# Minibinder mutations against a Bacillaceae ribbon-helix-helix domain-containing protein

Target, a ribbon-helix-helix domain-containing protein from Bacillaceae: MKENKNWLSKVELCKELLEADGDRVVLFIMDIDHSKDIFGQSINQKDLDYILKSFNEVFTSEYSSFSQIGRDAFAGMFTCDKDYSLFNLMQQKQTFQSLLNNELDISQLTVCMGVSIYPEMCKKKEELFSFAYDALFSAKLKGPDNIEVSTSENMKLKSLYFRKSQLDKLSFFSNRTELSESEIIRKALDDYLNKHMYEN

Starting binder: GEEKKFEKSLEQFLKQLKKRLIKESKYFYKKNGKKIKKLFKKLEKRIKKIIKKGDGDIYAQIAFIEIINEFMQKLKKFEKKN

Computed backbone of the complex, before any changes:
Amino acid sequence: MKENKNWLSKVELCKELLEADGDRVVLFIMDIDHSKDIFGQSINQKDLDYILKSFNEVFTSEYSSFSQIGRDAFAGMFTCDKDYSLFNLMQQKQTFQSLLNNELDISQLTVCMGVSIYPEMCKKKEELFSFAYDALFSAKLKGPDNIEVSTSENMKLKSLYFRKSQLDKLSFFSNRTELSESEIIRKALDDYLNKHMYEN
Amino acid sequence: GEEKKFEKSLEQFLKQLKKRLIKESKYFYKKNGKKIKKLFKKLEKRIKKIIKKGDGDIYAQIAFIEIINEFMQKLKKFEKKN
């Protein structure tokens, strides 16, 4: 199960996203609701094998790739054409929950799922993960057993003080890379937050 | 076409959802049948409205997902309360 060619590290999956060829590139992040109540502090290998088996059975397709990005968080990507129906993904979520509940002999396991879609909803492939995490966060705020697709967001002003050396380094790096200071700050914030919130 | 595939996928999803909910909580459905029928009727109205507006494009599909999520959350809150 773990040795499936489609299972990659998060870094490898990000590379696959950038190189994906198709009308649409879809990334989803799935997080198991109340996982500590179901599995305890850690997920034993037997339960993990059931999770991976169910995931492979439901989400595997010709050009799909996956990553376990945290203890109870899993990412999947695939490409599709313009007539692909997002209800397929909703049905897959329901099927996964049914299969895994049956394998674990329980009845109440659910997941939240955040979805990002290039190019219609996310204009840059390199932002697919951040957008999927944003959607996942939004889904979890509404309660368990939710799926959200990220859309464009309004920007909001926040004023902060920085150490002088932080700003000097920011300016230096921005000039060398052609990235704006704002882009660098937003990327750094996303990296820190998503790593600590979901990738443990 | 594309619109018909979308409508069939949605119809299949709603049919499976209704079947699953009835199976999982027969007592709940027996006791609260009128209210549950009203909730499903409201859901069907919203779906028809969006089908008329959209040609099954991705924005319409996202709107449907949001409506289904809201419906599921309302139903769960109603079930927990009763």

All structures and outcomes described here are computed predictions, and none has been checked by experiment.

## Helix 3 and the surface around target Leu86

The first mutant, I58H, replaces binder Ile58, which rests against the target's Arg24, Ile117 and Glu120. The bottom line on I58H is poorer predicted binding than for the starting design, which remains the template. The mutant has no reliable modelled pose, so its contacts are unknown. A polar imidazole may be a poor substitute for an aliphatic group beside Ile117.

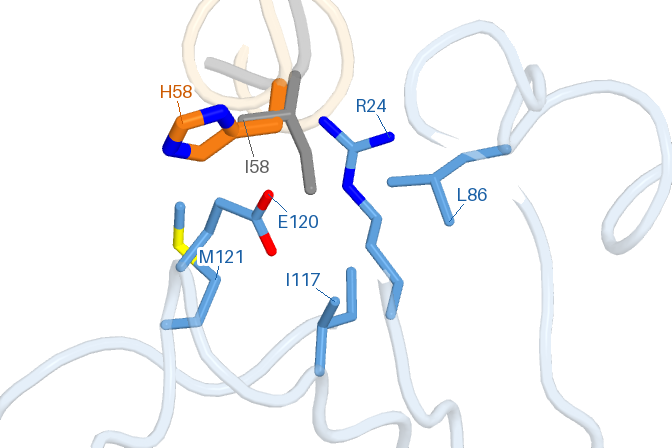
The I58H site with target Arg24, Leu86, Ile117, Glu120 and Met121, showing the old side chain in gray, the new one in orange and target residues in blue. Here and below, any dashes link polar atoms that lie close in one sampled model; the text goes by what most predictions agree on, which may be fewer bonds.

The next mutant changes the same isoleucine through I58T and adds Q61N. Binder Gln61 lies against target Leu86 and hydrogen bonds to its backbone. Once both mutations are made, the binder is expected to grip the target more loosely than the template does, and neither is kept. The pose is again uncertain. Threonine offers less nonpolar surface and asparagine shortens the reach of the amide, so either could be responsible.

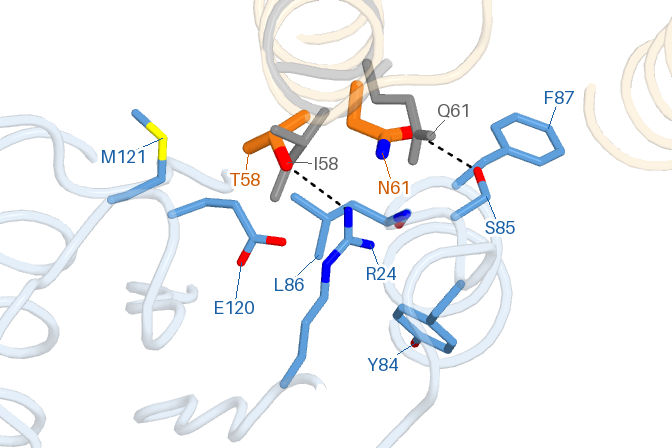
I58T and Q61N with target Arg24, Ser85, Leu86, Phe87, Glu120 and Met121.

Q12E alters a helix 1 glutamine that only grazes target Gln91, while the accompanying Q61W replaces the binder's contact with the Leu86 backbone. Predicted affinity for this mutant is down, and the template stands. No dependable placement emerges. The indole may be too bulky for the site, although the added charge at position 12 cannot be excluded as a cause.

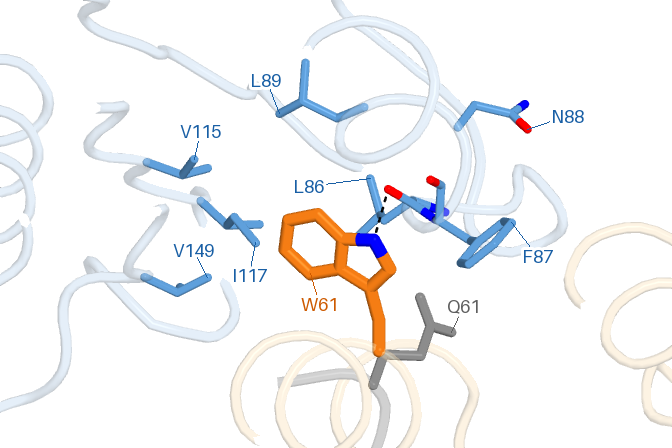
Q61W with target Leu86, Phe87, Leu89, Ile117 and Val149.

F6L changes a binder ring that sits against target Phe87, and is paired with Q61V at the Leu86 contact. If these mutations are made, the binder is predicted to bind worse, so both are dropped. The model cannot position this mutant with confidence. Valine has no side-chain hydrogen-bonding group and leucine gives up an aromatic contact, but the two effects are not separable.

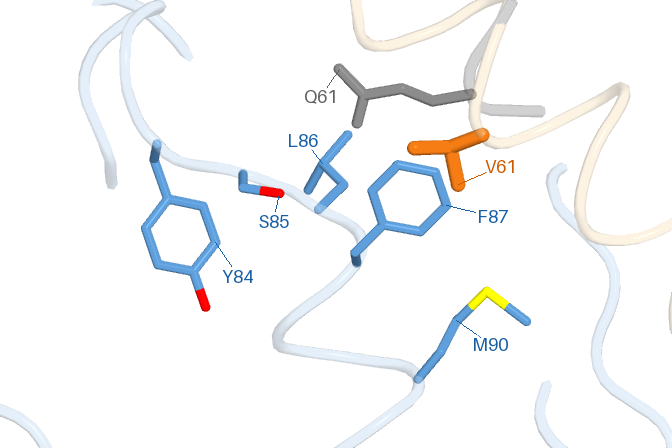
Q61V with target Tyr84, Ser85, Leu86, Phe87 and Met90.

L10F replaces another binder neighbour of target Phe87, while Q61S shortens the residue that bonds to Leu86. Predicted binding strength for this mutant seems level with the template, which is retained. Phe10 still packs against Phe87, and Ser61 preserves both the packing on Leu86 and the backbone hydrogen bond. Elsewhere, target Asp145 exchanges its salt bridge with binder Lys76 for one with Arg20. A small hydroxyl can apparently stand in for the Gln61 amide, at least alongside L10F.

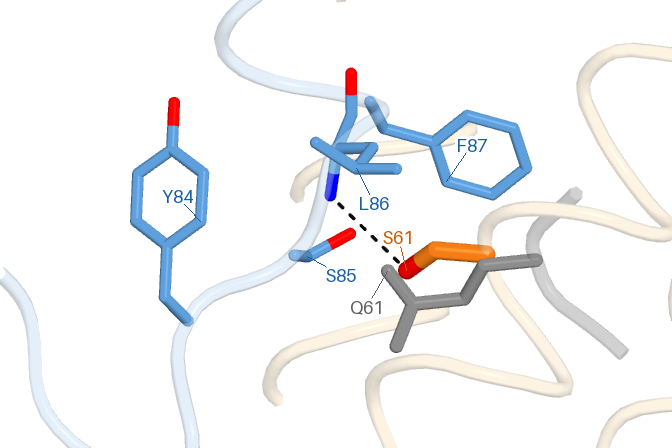
Q61S with target Tyr84, Ser85, Leu86 and Phe87.

I62D and I65K replace two binder isoleucines. Ile62 contacts the target's Met121 and Val149, and Ile65 contacts Leu86, Met90 and Ile147. For this mutant, the computed strength of binding shrinks sharply, and the template is unchanged. No trustworthy pose is found. Both mutations put charge against a hydrophobic surface, where shedding water is costly and poorly compensated. That probably explains the loss, though the share due to each is unknown.

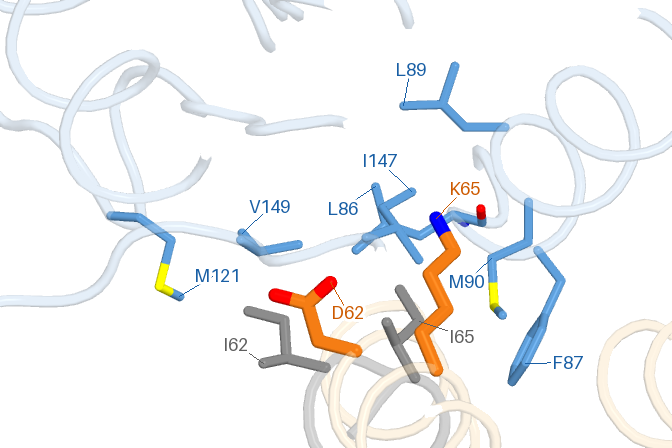
I62D and I65K laid onto the template's pose, with target Leu86, Phe87, Met90, Met121, Ile147 and Val149.

## Contacts near target Gln91 and Met121

F13Y adds a hydroxyl to binder Phe13, which packs against the target's Met90 and Gln91. It comes with I58L, at the site beside Arg24, Ile117 and Glu120. The bottom line on this pair is improved predicted binding, and the mutant becomes the template. Tyr13 extends its packing to Phe87 and Gln94 and hydrogen bonds to Gln94. Leu58 keeps Ile117 and Glu120, leaves Arg24, and reaches Leu86 and Met121. Binder Gln16 also bonds to target Thr95, and Arg20 takes over from Lys76 at Asp145. Either mutation could supply the gain. Taken with the histidine and threonine mutants, the result suggests that position 58 suits a fully aliphatic side chain.

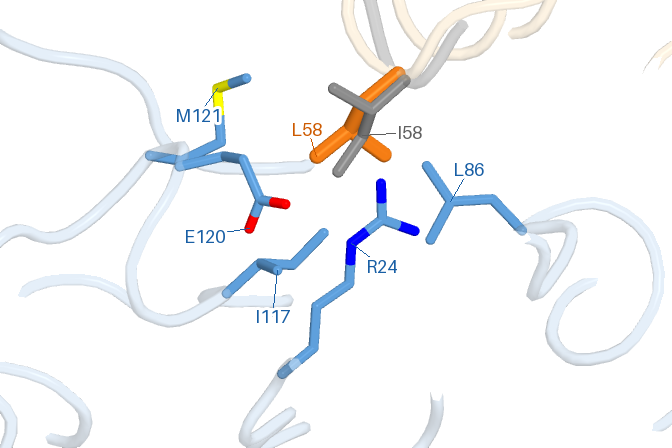
I58L with target Arg24, Leu86, Ile117, Glu120 and Met121.

S9A removes the hydroxyl through which binder Ser9 hydrogen bonds to target Ser85. Once it is made, the binder is predicted to hold the target less tightly than the template does, and serine stays. Ala9 packs against Phe87 but cannot form the bond to Ser85. The nonpolar contact apparently does not make up for the polar one.

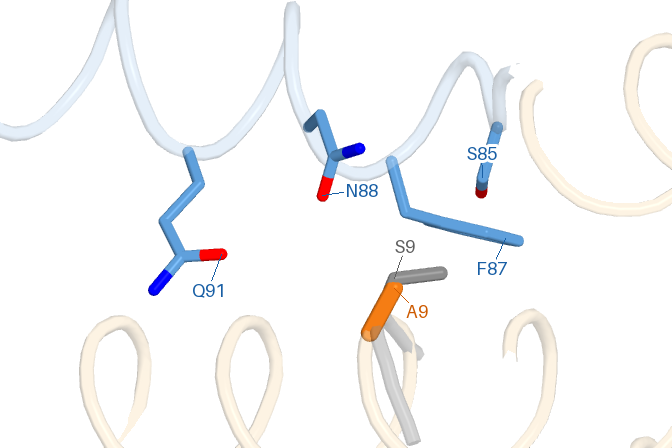
S9A with target Ser85, Phe87, Asn88 and Gln91.

Y59D replaces binder Tyr59, whose ring lies against target Met121. Predicted affinity goes up, and Y59D is carried into the template. Asp59 itself makes only marginal contact with Met121. The new interactions are elsewhere: binder Gln16 bonds to the target's Gln91 backbone, Arg20 bonds to Gln94, and Glu66 forms a salt bridge with Lys142. Binder Leu17 and Gln61 lose their packing on target Gln94 and Phe87, respectively. Local contacts do not explain the gain, but removing the ring may let the helices settle differently.

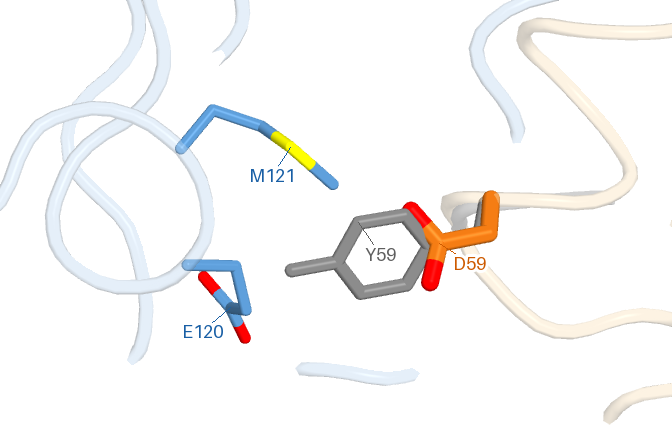
Y59D with target Glu120 and Met121.

## Polar contacts at target Asp145 and Ser85

K76H changes binder Lys76, which in this template only brushes the target's Pro144 and Asp145. If this mutation is made, the binder is expected to bind worse, so lysine is retained. His76 packs against Asp145 and hydrogen bonds to it, yet target Gln94 loses its packing with binder Gln16 and its bond to Arg20. A closer local fit may come at the expense of helix 1, although other contacts are gained and the cause is unclear.

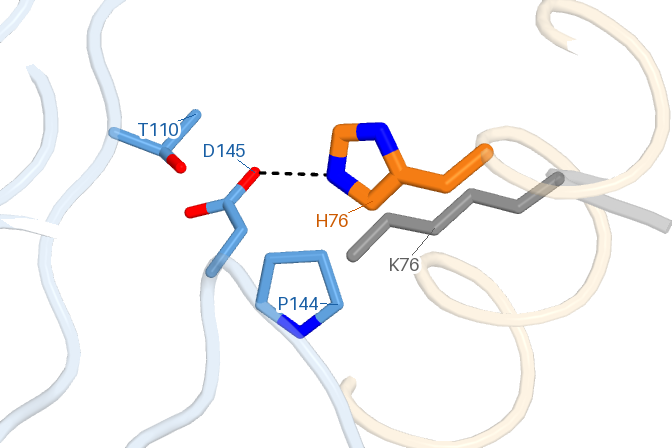
K76H with target Thr110, Pro144 and Asp145.

R20T replaces binder Arg20, which hydrogen bonds to target Gln94 and forms a salt bridge with Asp145. Modelled binding strength for this mutant seems lower than for the template, and it is set aside. Thr20 scarcely reaches Gln94 and Ser98, and both polar interactions disappear. Binder Lys5, Ser9 and Tyr13 also lose contacts along the same helix. The length and positive charge of arginine probably let it connect a target helix with the Asp145 loop.

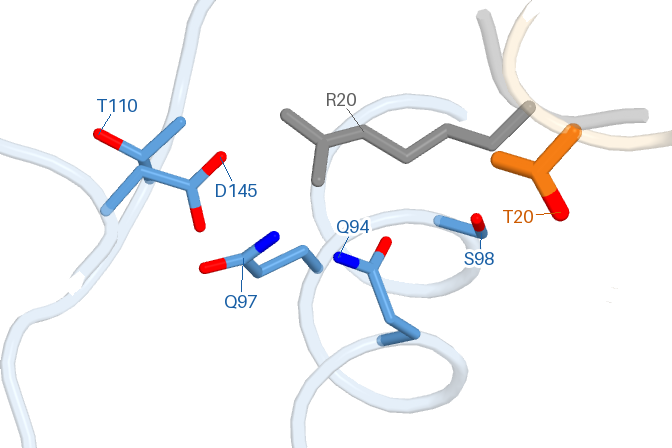
R20T with target Gln94, Gln97, Ser98, Thr110 and Asp145.

S9H puts a ring at binder Ser9, which now bonds to target Ser85, packs against Phe87 and bonds through its own backbone to Gln91. For this mutant, predicted binding strength falls steeply, and the template stands. His9 presses against Ser85 and Phe87 with neither hydrogen bond, and binder Gln16 loses its contacts with Gln91, Gln94 and Thr95. Alanine and histidine both lose the Ser85 bond, and the larger ring may additionally push helix 1 out of place.

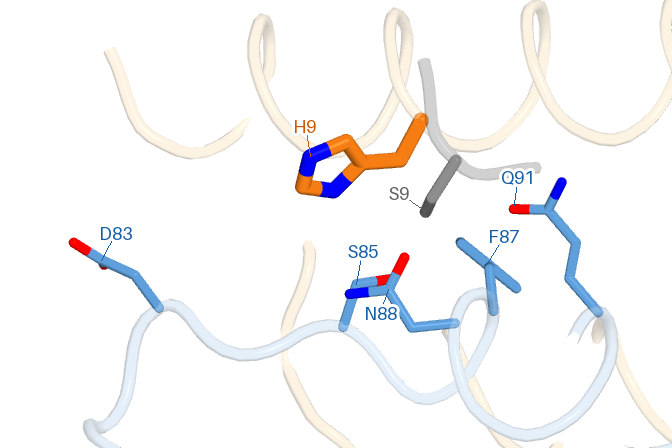
S9H with target Asp83, Ser85, Phe87, Asn88 and Gln91.

## Around target Asp83, Leu86 and Phe87

Q61E converts the binder amide that bonds to the target's Leu86 backbone into a carboxylate. It is combined with Q73W, at a residue that makes only slight contact with target Lys142. The bottom line is much poorer predicted binding, and neither mutation is adopted. The pose is unreliable. Charged glutamate cannot donate a hydrogen bond and may be costly to bury beside Leu86, but the bulk of Trp73 could equally be responsible.

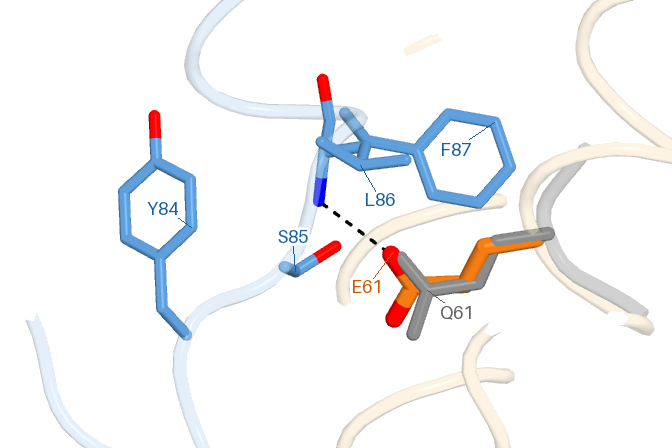
Q61E with target Tyr84, Ser85, Leu86 and Phe87.

E2T changes binder Glu2, in the N-terminal loop, where it lies against target Asp83. Once it is made, the binder is expected to grip about as tightly as the template does, and Glu2 stays. Thr2 keeps the Asp83 contact, and binder Leu58 gains one with target Arg24. Removing a negative charge near an aspartate brings no evident benefit, perhaps because water screens this peripheral site.

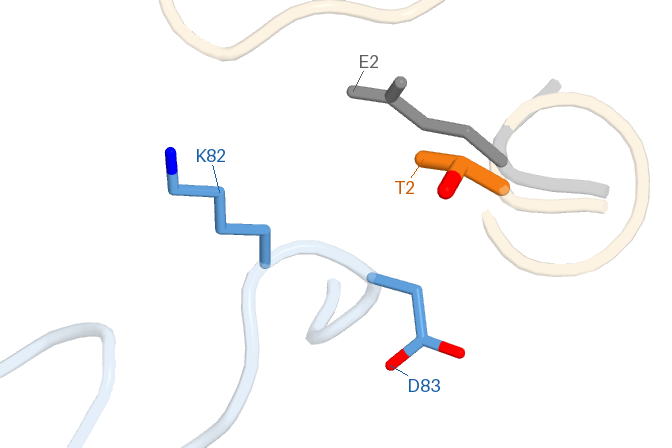
E2T with target Lys82 and Asp83.

D57T alters a binder loop residue with no persistent target contact, while F64I replaces a helix 3 ring that packs against target Phe87. Predicted affinity is up for this mutant, which becomes the template. Thr57 likewise makes no lasting contact, and Ile64 maintains the packing on Phe87. That target ring gains binder Gln61 as a neighbour and loses Ile68. The smaller isoleucine may fit better around Phe87, or threonine may alter the approach to helix 3. Neither mutation is examined alone.

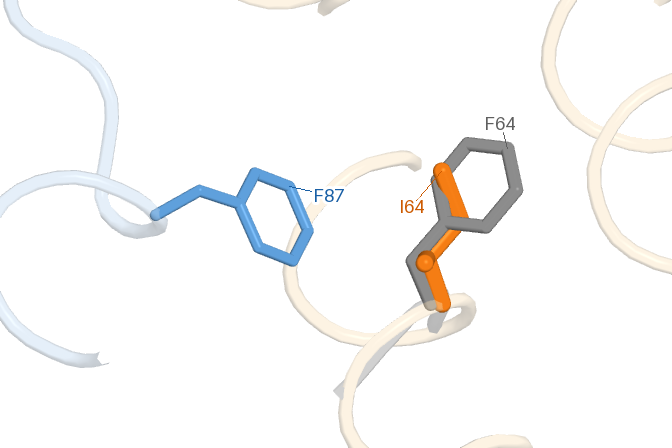
F64I with target Phe87.

## The resulting interface

The best design overall carries F13Y, D57T, I58L, Y59D and F64I. It is predicted to bind far better than the starting design, and its interface is modelled with confidence.

Final binder: GEEKKFEKSLEQYLKQLKKRLIKESKYFYKKNGKKIKKLFKKLEKRIKKIIKKGDGTLDAQIAIIEIINEFMQKLKKFEKKN

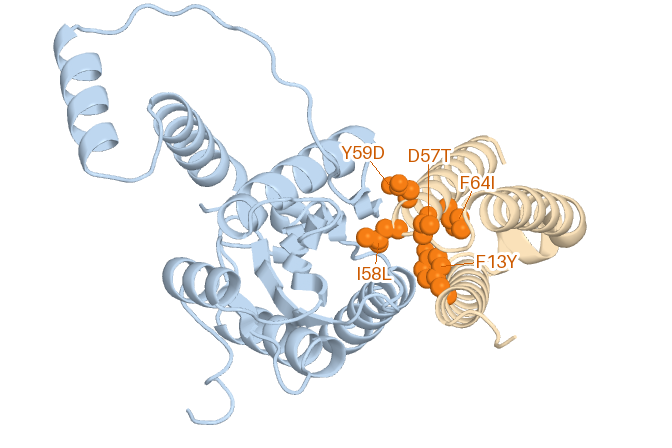
The whole final complex, with the target in pale blue, the binder in pale orange and side chains that differ from the start as orange spheres.

The predictions favor a hydrophobic centre. Binder Leu10, Tyr13, Ile64 and Ile65 surround target Phe87, with Tyr13 and Ile65 also covering Met90. Binder Leu58 and Ile62 extend this surface across the target's Leu86, Ile117, Met121 and Val149. Aliphatic side chains suit positions 58, 62 and 65, and an aromatic ring suits position 13. Position 64 needs no ring, and neighbouring position 59 does better with aspartate than with tyrosine.

Around this centre, the models favor polar groups of the right reach. These are a small hydroxyl at binder position 9 for target Ser85, glutamine at 16 for Gln91 and Thr95, and arginine at 20 for Gln94 and Asp145. Binder Gln61, Asn69 and Lys76 bond to the target backbone at Leu86, Ile147 and Pro144, respectively. Serine is the only replacement at 61 seen without a predicted loss, although every change there comes with a second mutation.

The predictions argue against charging positions 62 and 65 together, placing polar residues at 58, removing the hydroxyl or adding bulk at 9, shortening Arg20, and putting histidine at 76.